Fitting a Minibinder to a CheW-like Domain

A surface that mixes nonpolar side chains with charged groups and exposed backbone poses a chemical problem: whatever covers it must compensate for the water it displaces. Here that surface belongs to a CheW-like domain-containing protein, and the binder is a helical miniprotein of 64 residues. All structures and binding effects below are computed estimates that await experimental testing.

Target sequence: MQLLVVLTRGGGRWGLARDAVREVVRQADGLAVATEEGLVRADAVLDVAAHLNVRPPGAVVARFWPGHCLGVAIHDGAPVVVVSPAALPPVLQAE

Starting binder: MSKKNEKLKKKAQKKLKKKIEKGKATIYDLVLLAVIASGYVEEPGFDMEKVIKNLERADKYENQ

The predicted pose of the binder on its target:
Amino acid sequence: MQLLVVLTRGGGRWGLARDAVREVVRQADGLAVATEEGLVRADAVLDVAAHLNVRPPGAVVARFWPGHCLGVAIHDGAPVVVVSPAALPPVLQAE
Amino acid sequence: MSKKNEKLKKKAQKKLKKKIEKGKATIYDLVLLAVIASGYVEEPGFDMEKVIKNLERADKYENQ
């Protein structure tokens, strides 16, 4: 799967399906990734088109974090959480 | 899977199970469970300690 990989403050790493990304816009205190579903806030882009294996998150995560985590990948030895722009965790939400 | 990764996996699973039972699991605890369930820990060269430290840092920053 081809992903846009972003970094949030504190070091969290998040992936968006590259085909869901319309553009990346600089902002005063970071950046915003424009998607069909709205804006995704981040501090930086780590990779604009990472080709990563995304594995399912398992039943426990699906039960307790429904709709938010589509899968997990590893980028440069660190976990990347693949998320849907339709169900962003709070750390990625635009104000 | 390395013996270090296996020990860290088992320790993490036990700790996270307790956190879930108490309703104290964070988003980053769920990510760690997802990494474990995905089988990445089984891959050659996977560094479980690095993953745990990265997730703990993010958790501390965002939830404390």
């Amino acid at each position: 799967m081809q992903l846009l990989v972003v970094l949030t403050r504190g070091g969290g790493r998040w992936g968006l399906a590259r085909d869901a990304v319309r553009e990346v816009v600089r902002q005063a205190d970071g950046l915003a990734v424009a998607t069909e579903e709205g804006l995704v806030r981040a501090d930086a882009v780590l990779d604009v088109a990472a080709h990563l294996n995304v594995r399912p998150p398992g039943a426990v995560v699906a039960r307790f974090w429904p709709g938010h985590c589509l899968g997990v990948a590893i980028h440069d030895g660190a976990p990347v959480v693949v998320v849907s722009p339709a169900a962003l965790p709070p750390v990625l939400q635009a104000e | 899977m390395s013996k270090k990764n296996e020990k860290l996996k088992k320790k993490a699973q036990k700790k996270l199970k307790k956190k879930i039972e108490k309703g104290k699991a964070t988003i980053y605890d769920l990510v760690l469970l997802a990494v474990i369930a995905s089988g990445y820990v089984e891959e050659p060269g996977f560094d479980m300690e690095k993953v745990i430290k990265n997730l703990e840092r993010a958790d501390k920053y965002e939830n404390q």

Each candidate makes one or more replacements in the incumbent, the best binder so far.

The first candidate is p.Tyr28Phe/p.Leu55Val/p.Ala58Glu/p.Tyr61Ser. Binder Tyr28 rests on target Trp14 and Leu55 on target Pro79, while Ala58 grazes target Gly10 to Gly12. Binder Tyr61 lies against target Arg9 and Gly10, hydrogen bonding to the arginine. The result is likely a poorer binder than the incumbent. No reliable bound structure emerges, and the replacements cannot be judged separately.

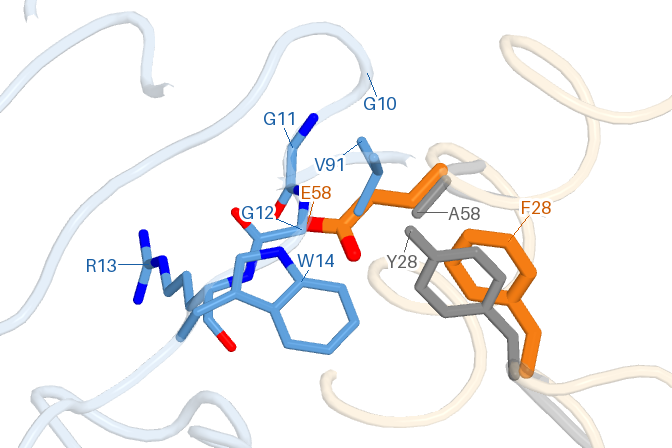
The p.Ala58Glu/p.Tyr28Phe replacements overlaid on the earlier pose, with old side chains gray, new ones orange, and target residues including Gly10, Trp14 and Val91 blue. These views use one predicted model apiece and draw its polar contacts as dashes; the text counts only contacts that most of the models share.

In p.Glu62Lys, a binder side chain touching target Val91 reverses its charge. The complex is predicted to be about equally stable. Lysine finds no lasting partner, while binder Val31 gains contact with target Pro79. The glutamate seems dispensable, but the incumbent stays.

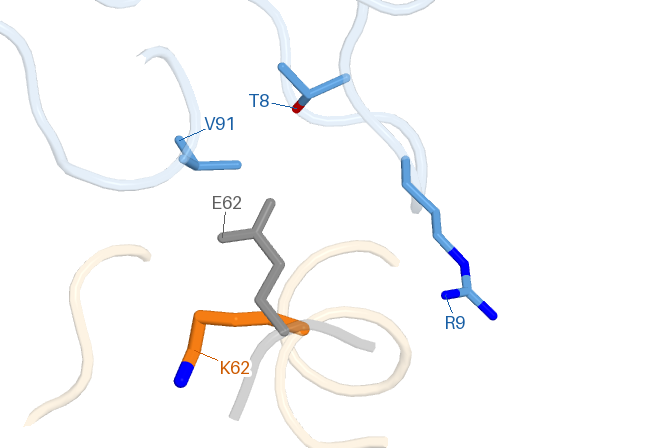
The p.Glu62Lys replacement beside target Thr8, Arg9 and Val91.

Next comes p.Leu30Gln/p.Leu33Ile/p.Val51Phe/p.Leu55His. Binder Leu30 meets target Trp65, Leu33 brushes target Val60 and Val61, and both Val51 and Leu55 touch target Pro79. In this model, the candidate appears far worse at binding. Its placement is uncertain, though disruption of several nonpolar contacts is a plausible cause.

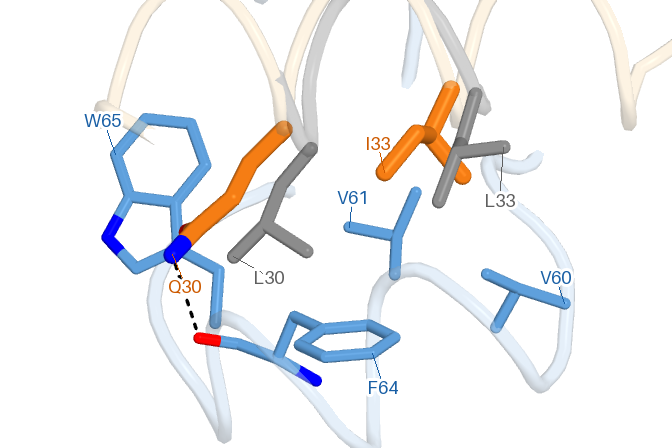
The p.Leu30Gln/p.Leu33Ile replacements with target Val60, Val61, Phe64 and Trp65.

The single replacement p.Leu30Asp changes the leucine against target Trp65. The binder is expected to lose affinity. No dependable pose results, but a short carboxylate probably covers the indole ring poorly and is costly to strip of water.

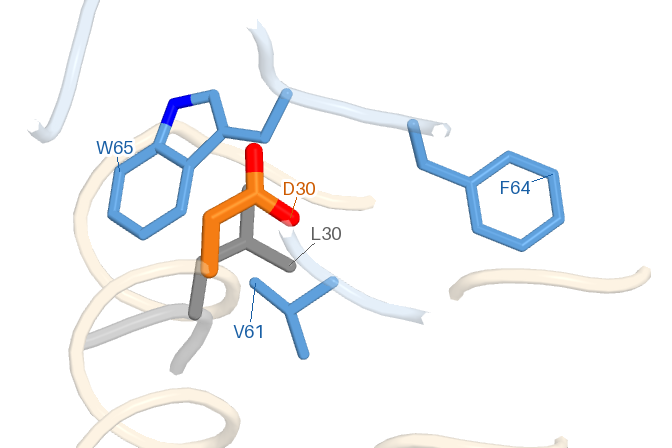
The p.Leu30Asp replacement near target Val61, Phe64 and Trp65.

With p.Val51Gln, an amide replaces the valine touching target Pro79. This is likely a weaker binder than the incumbent. The bound arrangement is unresolved, although the proline ring may prefer a compact hydrocarbon neighbor.

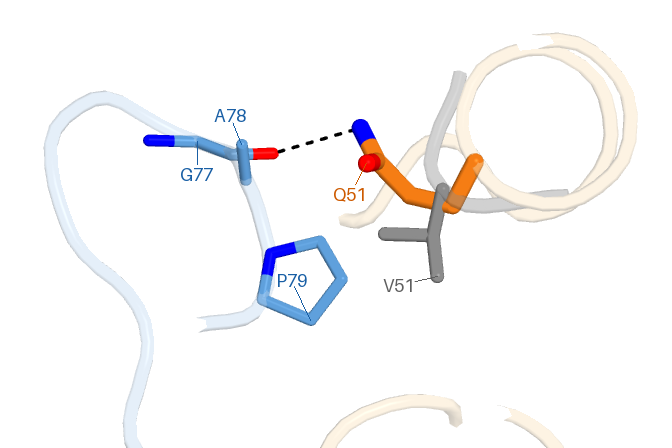
The p.Val51Gln replacement beside target Gly77, Ala78 and Pro79.

The candidate p.Ile20Trp/p.Ile27Tyr/p.Tyr40Met/p.Val51Phe spans the interface. Binder Ile20 touches target Phe64, Ile27 meets target Trp14, Trp65 and Pro89, and Val51 meets target Pro79. Binder Tyr40 lies against target Arg55, Val72, Ala73 and Ile74, hydrogen bonding to the target backbone at Asn53 and Val72. The modelled complex is far less stable. It has no trustworthy geometry; crowding by the new rings and loss of the old one are both possible causes.

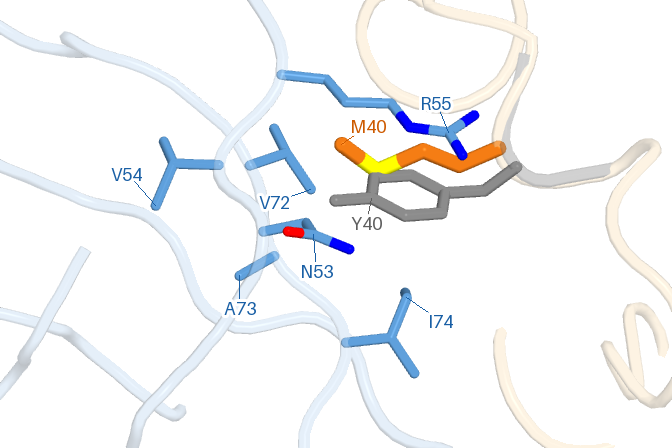
The p.Tyr40Met replacement overlaid on the earlier pose, near target Asn53, Arg55, Val72 and Ile74.

In the binder's second helix, p.Ala34Leu enlarges a residue that touches target Pro57. In the model, this improves binding, and the candidate becomes the incumbent. Leucine keeps that contact and reaches target Val61 and Val72. Binder Leu33 also settles against target Val61, and binder Val35 against target Pro79. The larger side chain apparently fills nonpolar space that alanine leaves empty.

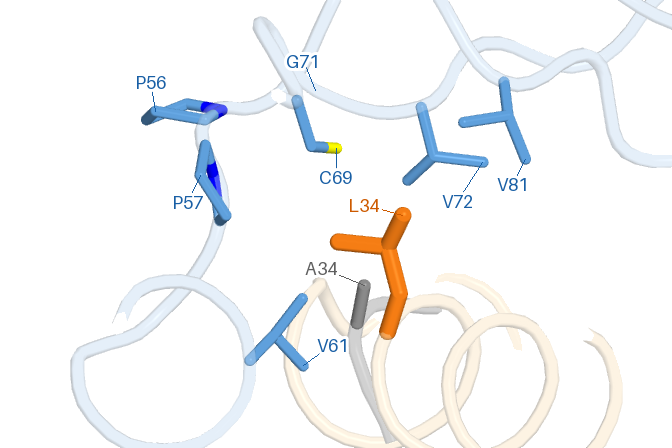
The p.Ala34Leu replacement among target Pro57, Val61, Cys69 and Val72.

The replacement p.Tyr40Phe removes the hydroxyl from the loop residue bonded to the backbone of target Asn53 and Val72. A gain in affinity is predicted, and the change is kept. The hydrogen bonds vanish, but the ring still meets target Arg55, Val72, Ala73 and Ile74. Those bonds may not repay the cost of taking the hydroxyl out of water.

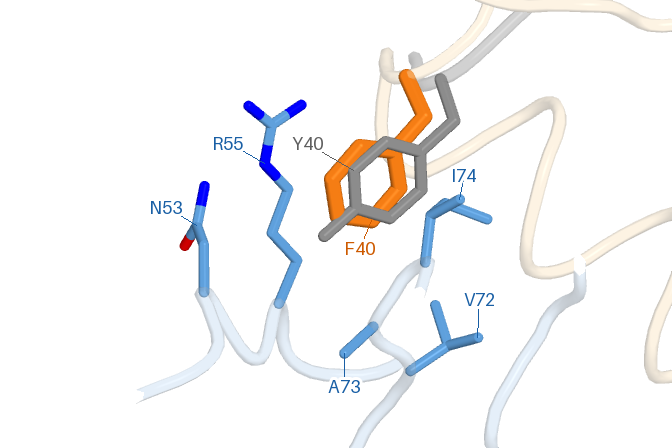
The p.Tyr40Phe replacement with target Asn53, Arg55, Val72, Ala73 and Ile74.

In p.Tyr61Thr, a small alcohol replaces the ring lying on target Arg9 and Gly10. The candidate is likely on par with the incumbent and is not adopted. Threonine keeps both contacts and adds a backbone hydrogen bond to the arginine. Binder Tyr28 now bonds to target Thr8, and binder Glu62 to the backbone of target Gly10. These bonds may merely substitute for bonds to water.

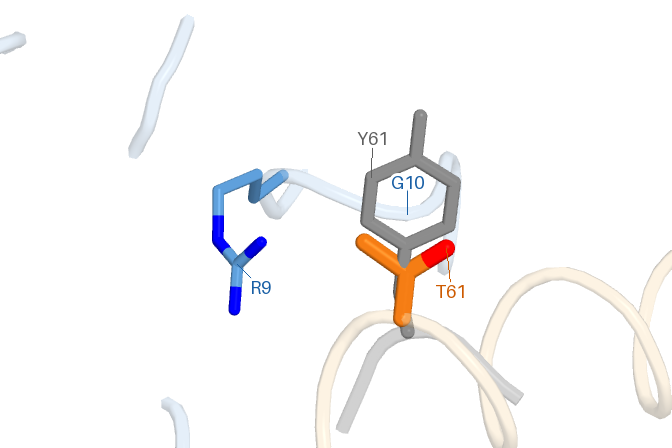
The p.Tyr61Thr replacement beside target Arg9 and Gly10.

The candidate p.Ala58Ser adds a hydroxyl where alanine skims target Gly10, Gly11 and Gly12. The complex is computed to be less stable. Serine bonds to the backbone of target Gly10 and Gly12, while binder Glu62 loses a hydrogen bond to target Thr8. A larger, polar group may fit awkwardly against this turn.

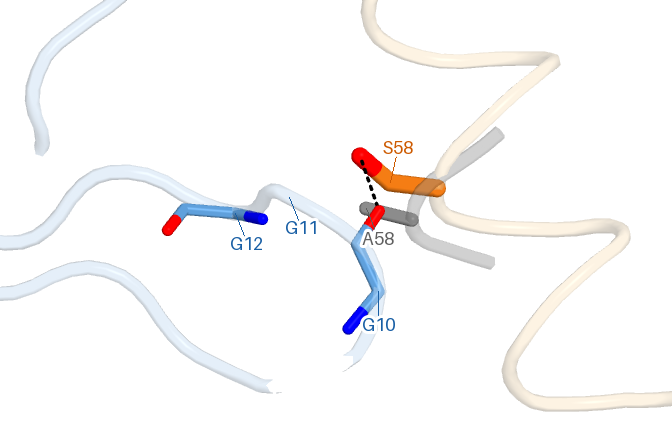
The p.Ala58Ser replacement against target Gly10, Gly11 and Gly12.

In the binder's third helix, p.Met48Leu alters a residue without persistent target contact. The model suggests worse binding. Leucine makes no lasting contact either, and binder Glu62 leaves target Val91. The contacts offer no clear explanation.

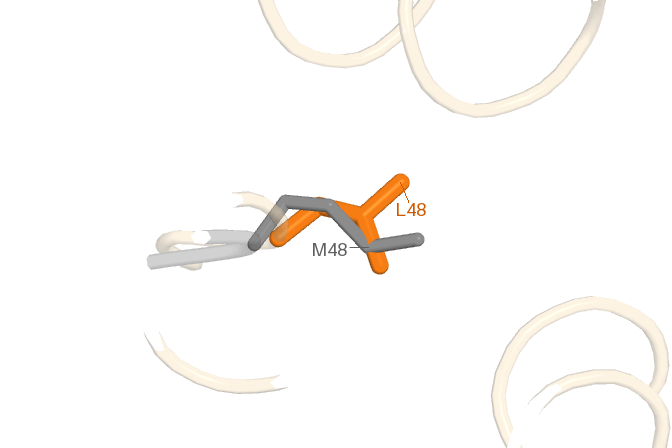
The p.Met48Leu replacement, with no target residue close enough to draw.

The next candidate is p.Lys9Met/p.Leu34Met/p.Ala37Asn/p.Lys50Phe. Binder Lys9 and Ala37 have no regular target partners, whereas Leu34 meets target Pro57, Val61 and Val72. Binder Lys50 touches target Gly77 and bonds to the backbone of target Asp76. Affinity is expected to rise, and all four replacements pass into the incumbent.

Binder Met34 keeps leucine's contacts and adds target Cys69 and Gly71, while Phe50 gives up the hydrogen bond and covers target Gly77 and Ala78. Binder Met9 and Asn37 remain unengaged. Elsewhere, binder Leu33 gains target Val60, but binder Ile27, Val31 and Phe46 lose target Trp14, Pro79 and Ile74, respectively. Methionine's flexible reach is an attractive explanation, but its contribution is not isolated.

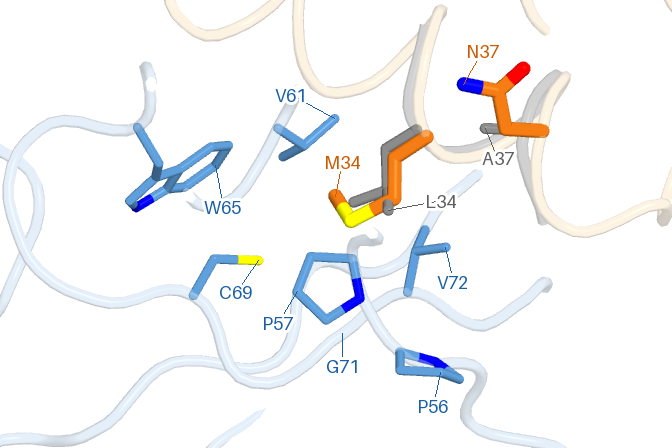
The p.Leu34Met/p.Ala37Asn replacements near target Pro57, Val61, Cys69, Gly71 and Val72.

The replacement p.Leu33Val shortens a side chain spanning target Val60 and Val61. It likely makes a poorer binder. Valine reaches only target Val60, while binder Ile27 loses target Pro66 and binder Val31 loses target Trp65. Leucine's length may help seat the whole helix.

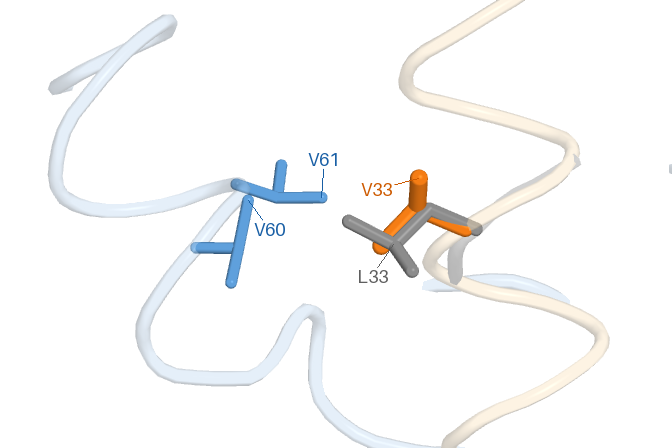
The p.Leu33Val replacement beside target Val60 and Val61.

With p.Phe50Gln, an amide replaces the ring covering target Gly77 and Ala78. Predicted stability of the complex is about equal, so phenylalanine stays. Glutamine touches target Gly77 and bonds to the backbone of target Asp76, while binder Val31, Val35 and Phe46 gain target Pro79, Val72 and Ile74, respectively. This position seems to accept either chemistry.

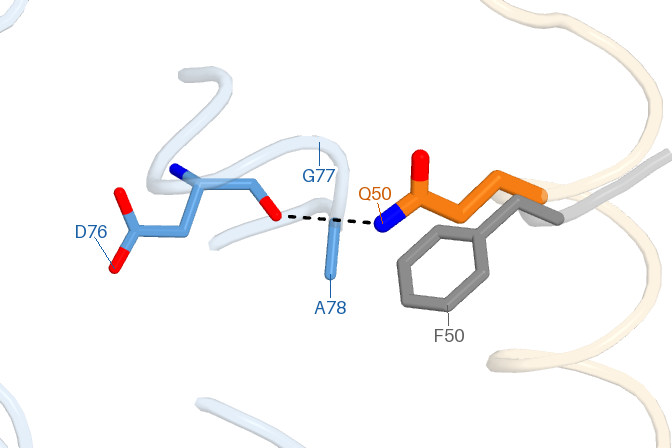
The p.Phe50Gln replacement with target Asp76, Gly77 and Ala78.

The candidate p.Met9Lys/p.Met34Ala/p.Phe40Tyr/p.Phe50Lys restores four starting residues. Binder Met9 has no steady partner, Met34 nestles among target Pro57, Val61, Cys69, Gly71 and Val72, Phe40 meets target Arg55 and Val72 to Ile74, and Phe50 covers target Gly77 and Ala78. Modelled binding is far worse. Alanine retains only target Pro57, although the tyrosine and Lys50 recover their hydrogen bonds and binder Ser38 adds one to target Pro56. The earlier single replacements point to binder positions 34 and 40 as probable contributors.

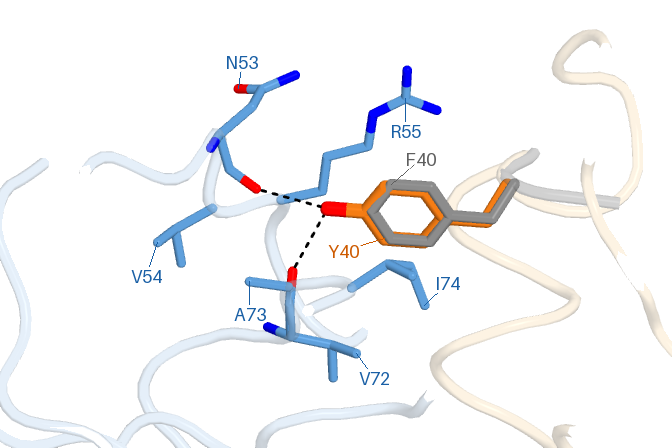
The p.Phe40Tyr replacement near target Asn53, Arg55, Val72 and Ile74.

Near the binder's amino terminus, p.Ser2Thr changes a residue with no sustained target contact. Affinity is expected to roughly match the incumbent's, and serine is retained. Threonine is equally unengaged, which probably explains the result.

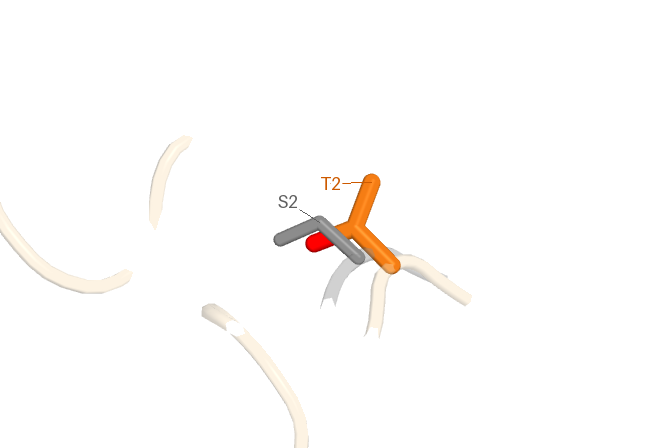
The p.Ser2Thr replacement, with no target residue near enough to show.

In p.Met34Gln, an amide of similar length replaces the thioether among target Pro57, Val61, Cys69, Gly71 and Val72. This is likely a far poorer binder. Glutamine bonds to the backbone of target Pro56 and Gly58 but keeps only target Pro57 and Val72 as packing partners. Binder Leu30 also loses target Phe64 and Trp65, and binder Ile27 loses target Pro66. The pocket apparently needs nonpolar character as well as length.

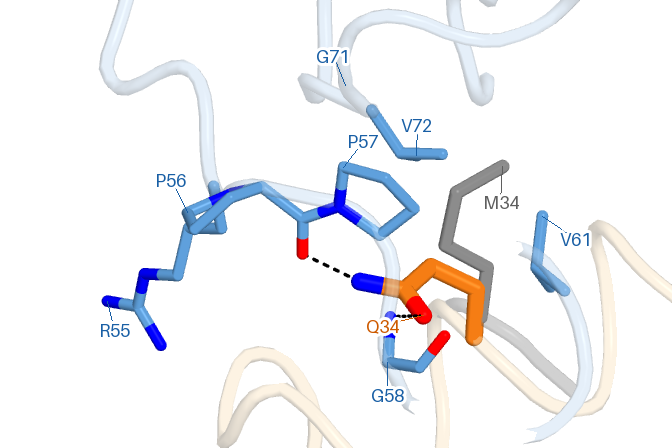
The p.Met34Gln replacement among target Pro56, Pro57, Gly58, Val61 and Val72.

The best design overall is therefore p.Lys9Met/p.Ala34Met/p.Ala37Asn/p.Tyr40Phe/p.Lys50Phe. It is predicted to bind far better than the starting design, through a confidently modelled interface.

Final binder: MSKKNEKLMKKAQKKLKKKIEKGKATIYDLVLLMVINSGFVEEPGFDMEFVIKNLERADKYENQ

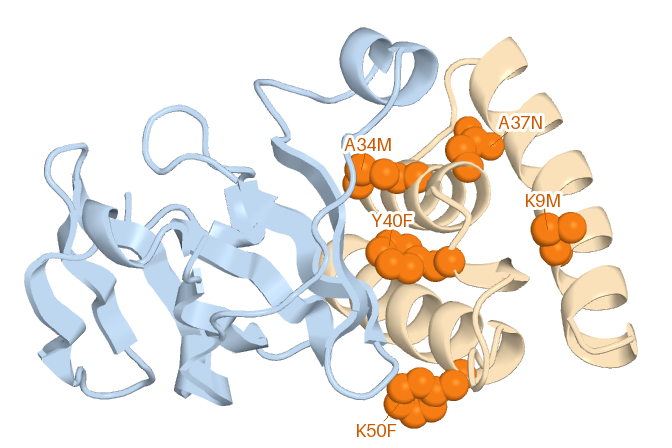
The whole final complex, with the target pale blue, the binder pale orange, and side chains that differ from the start as orange spheres.

Against this target, the predictions favor a nonpolar face on the binder's second helix. Position 34 does well with leucine or methionine reaching toward target Pro57, Val61 and Val72, supported by Leu33 across target Val60 and Val61 and Leu30 against target Phe64 and Trp65. Beyond that helix, they favor phenylalanine over tyrosine at binder position 40, a compact valine at 51 against target Pro79, and alanine at 58 beside the glycine turn. Binder Glu43 keeps a salt bridge to target Arg55, though its value is untested.

Binder positions 2, 50, 61 and 62 tolerate the single replacements tried. The predictions argue against polar or charged groups at 30, 34, 51 and 58, shorter side chains at 33 and 34, and leucine at 48. Throughout, they reward well-fitted nonpolar contact more reliably than added hydrogen bonds.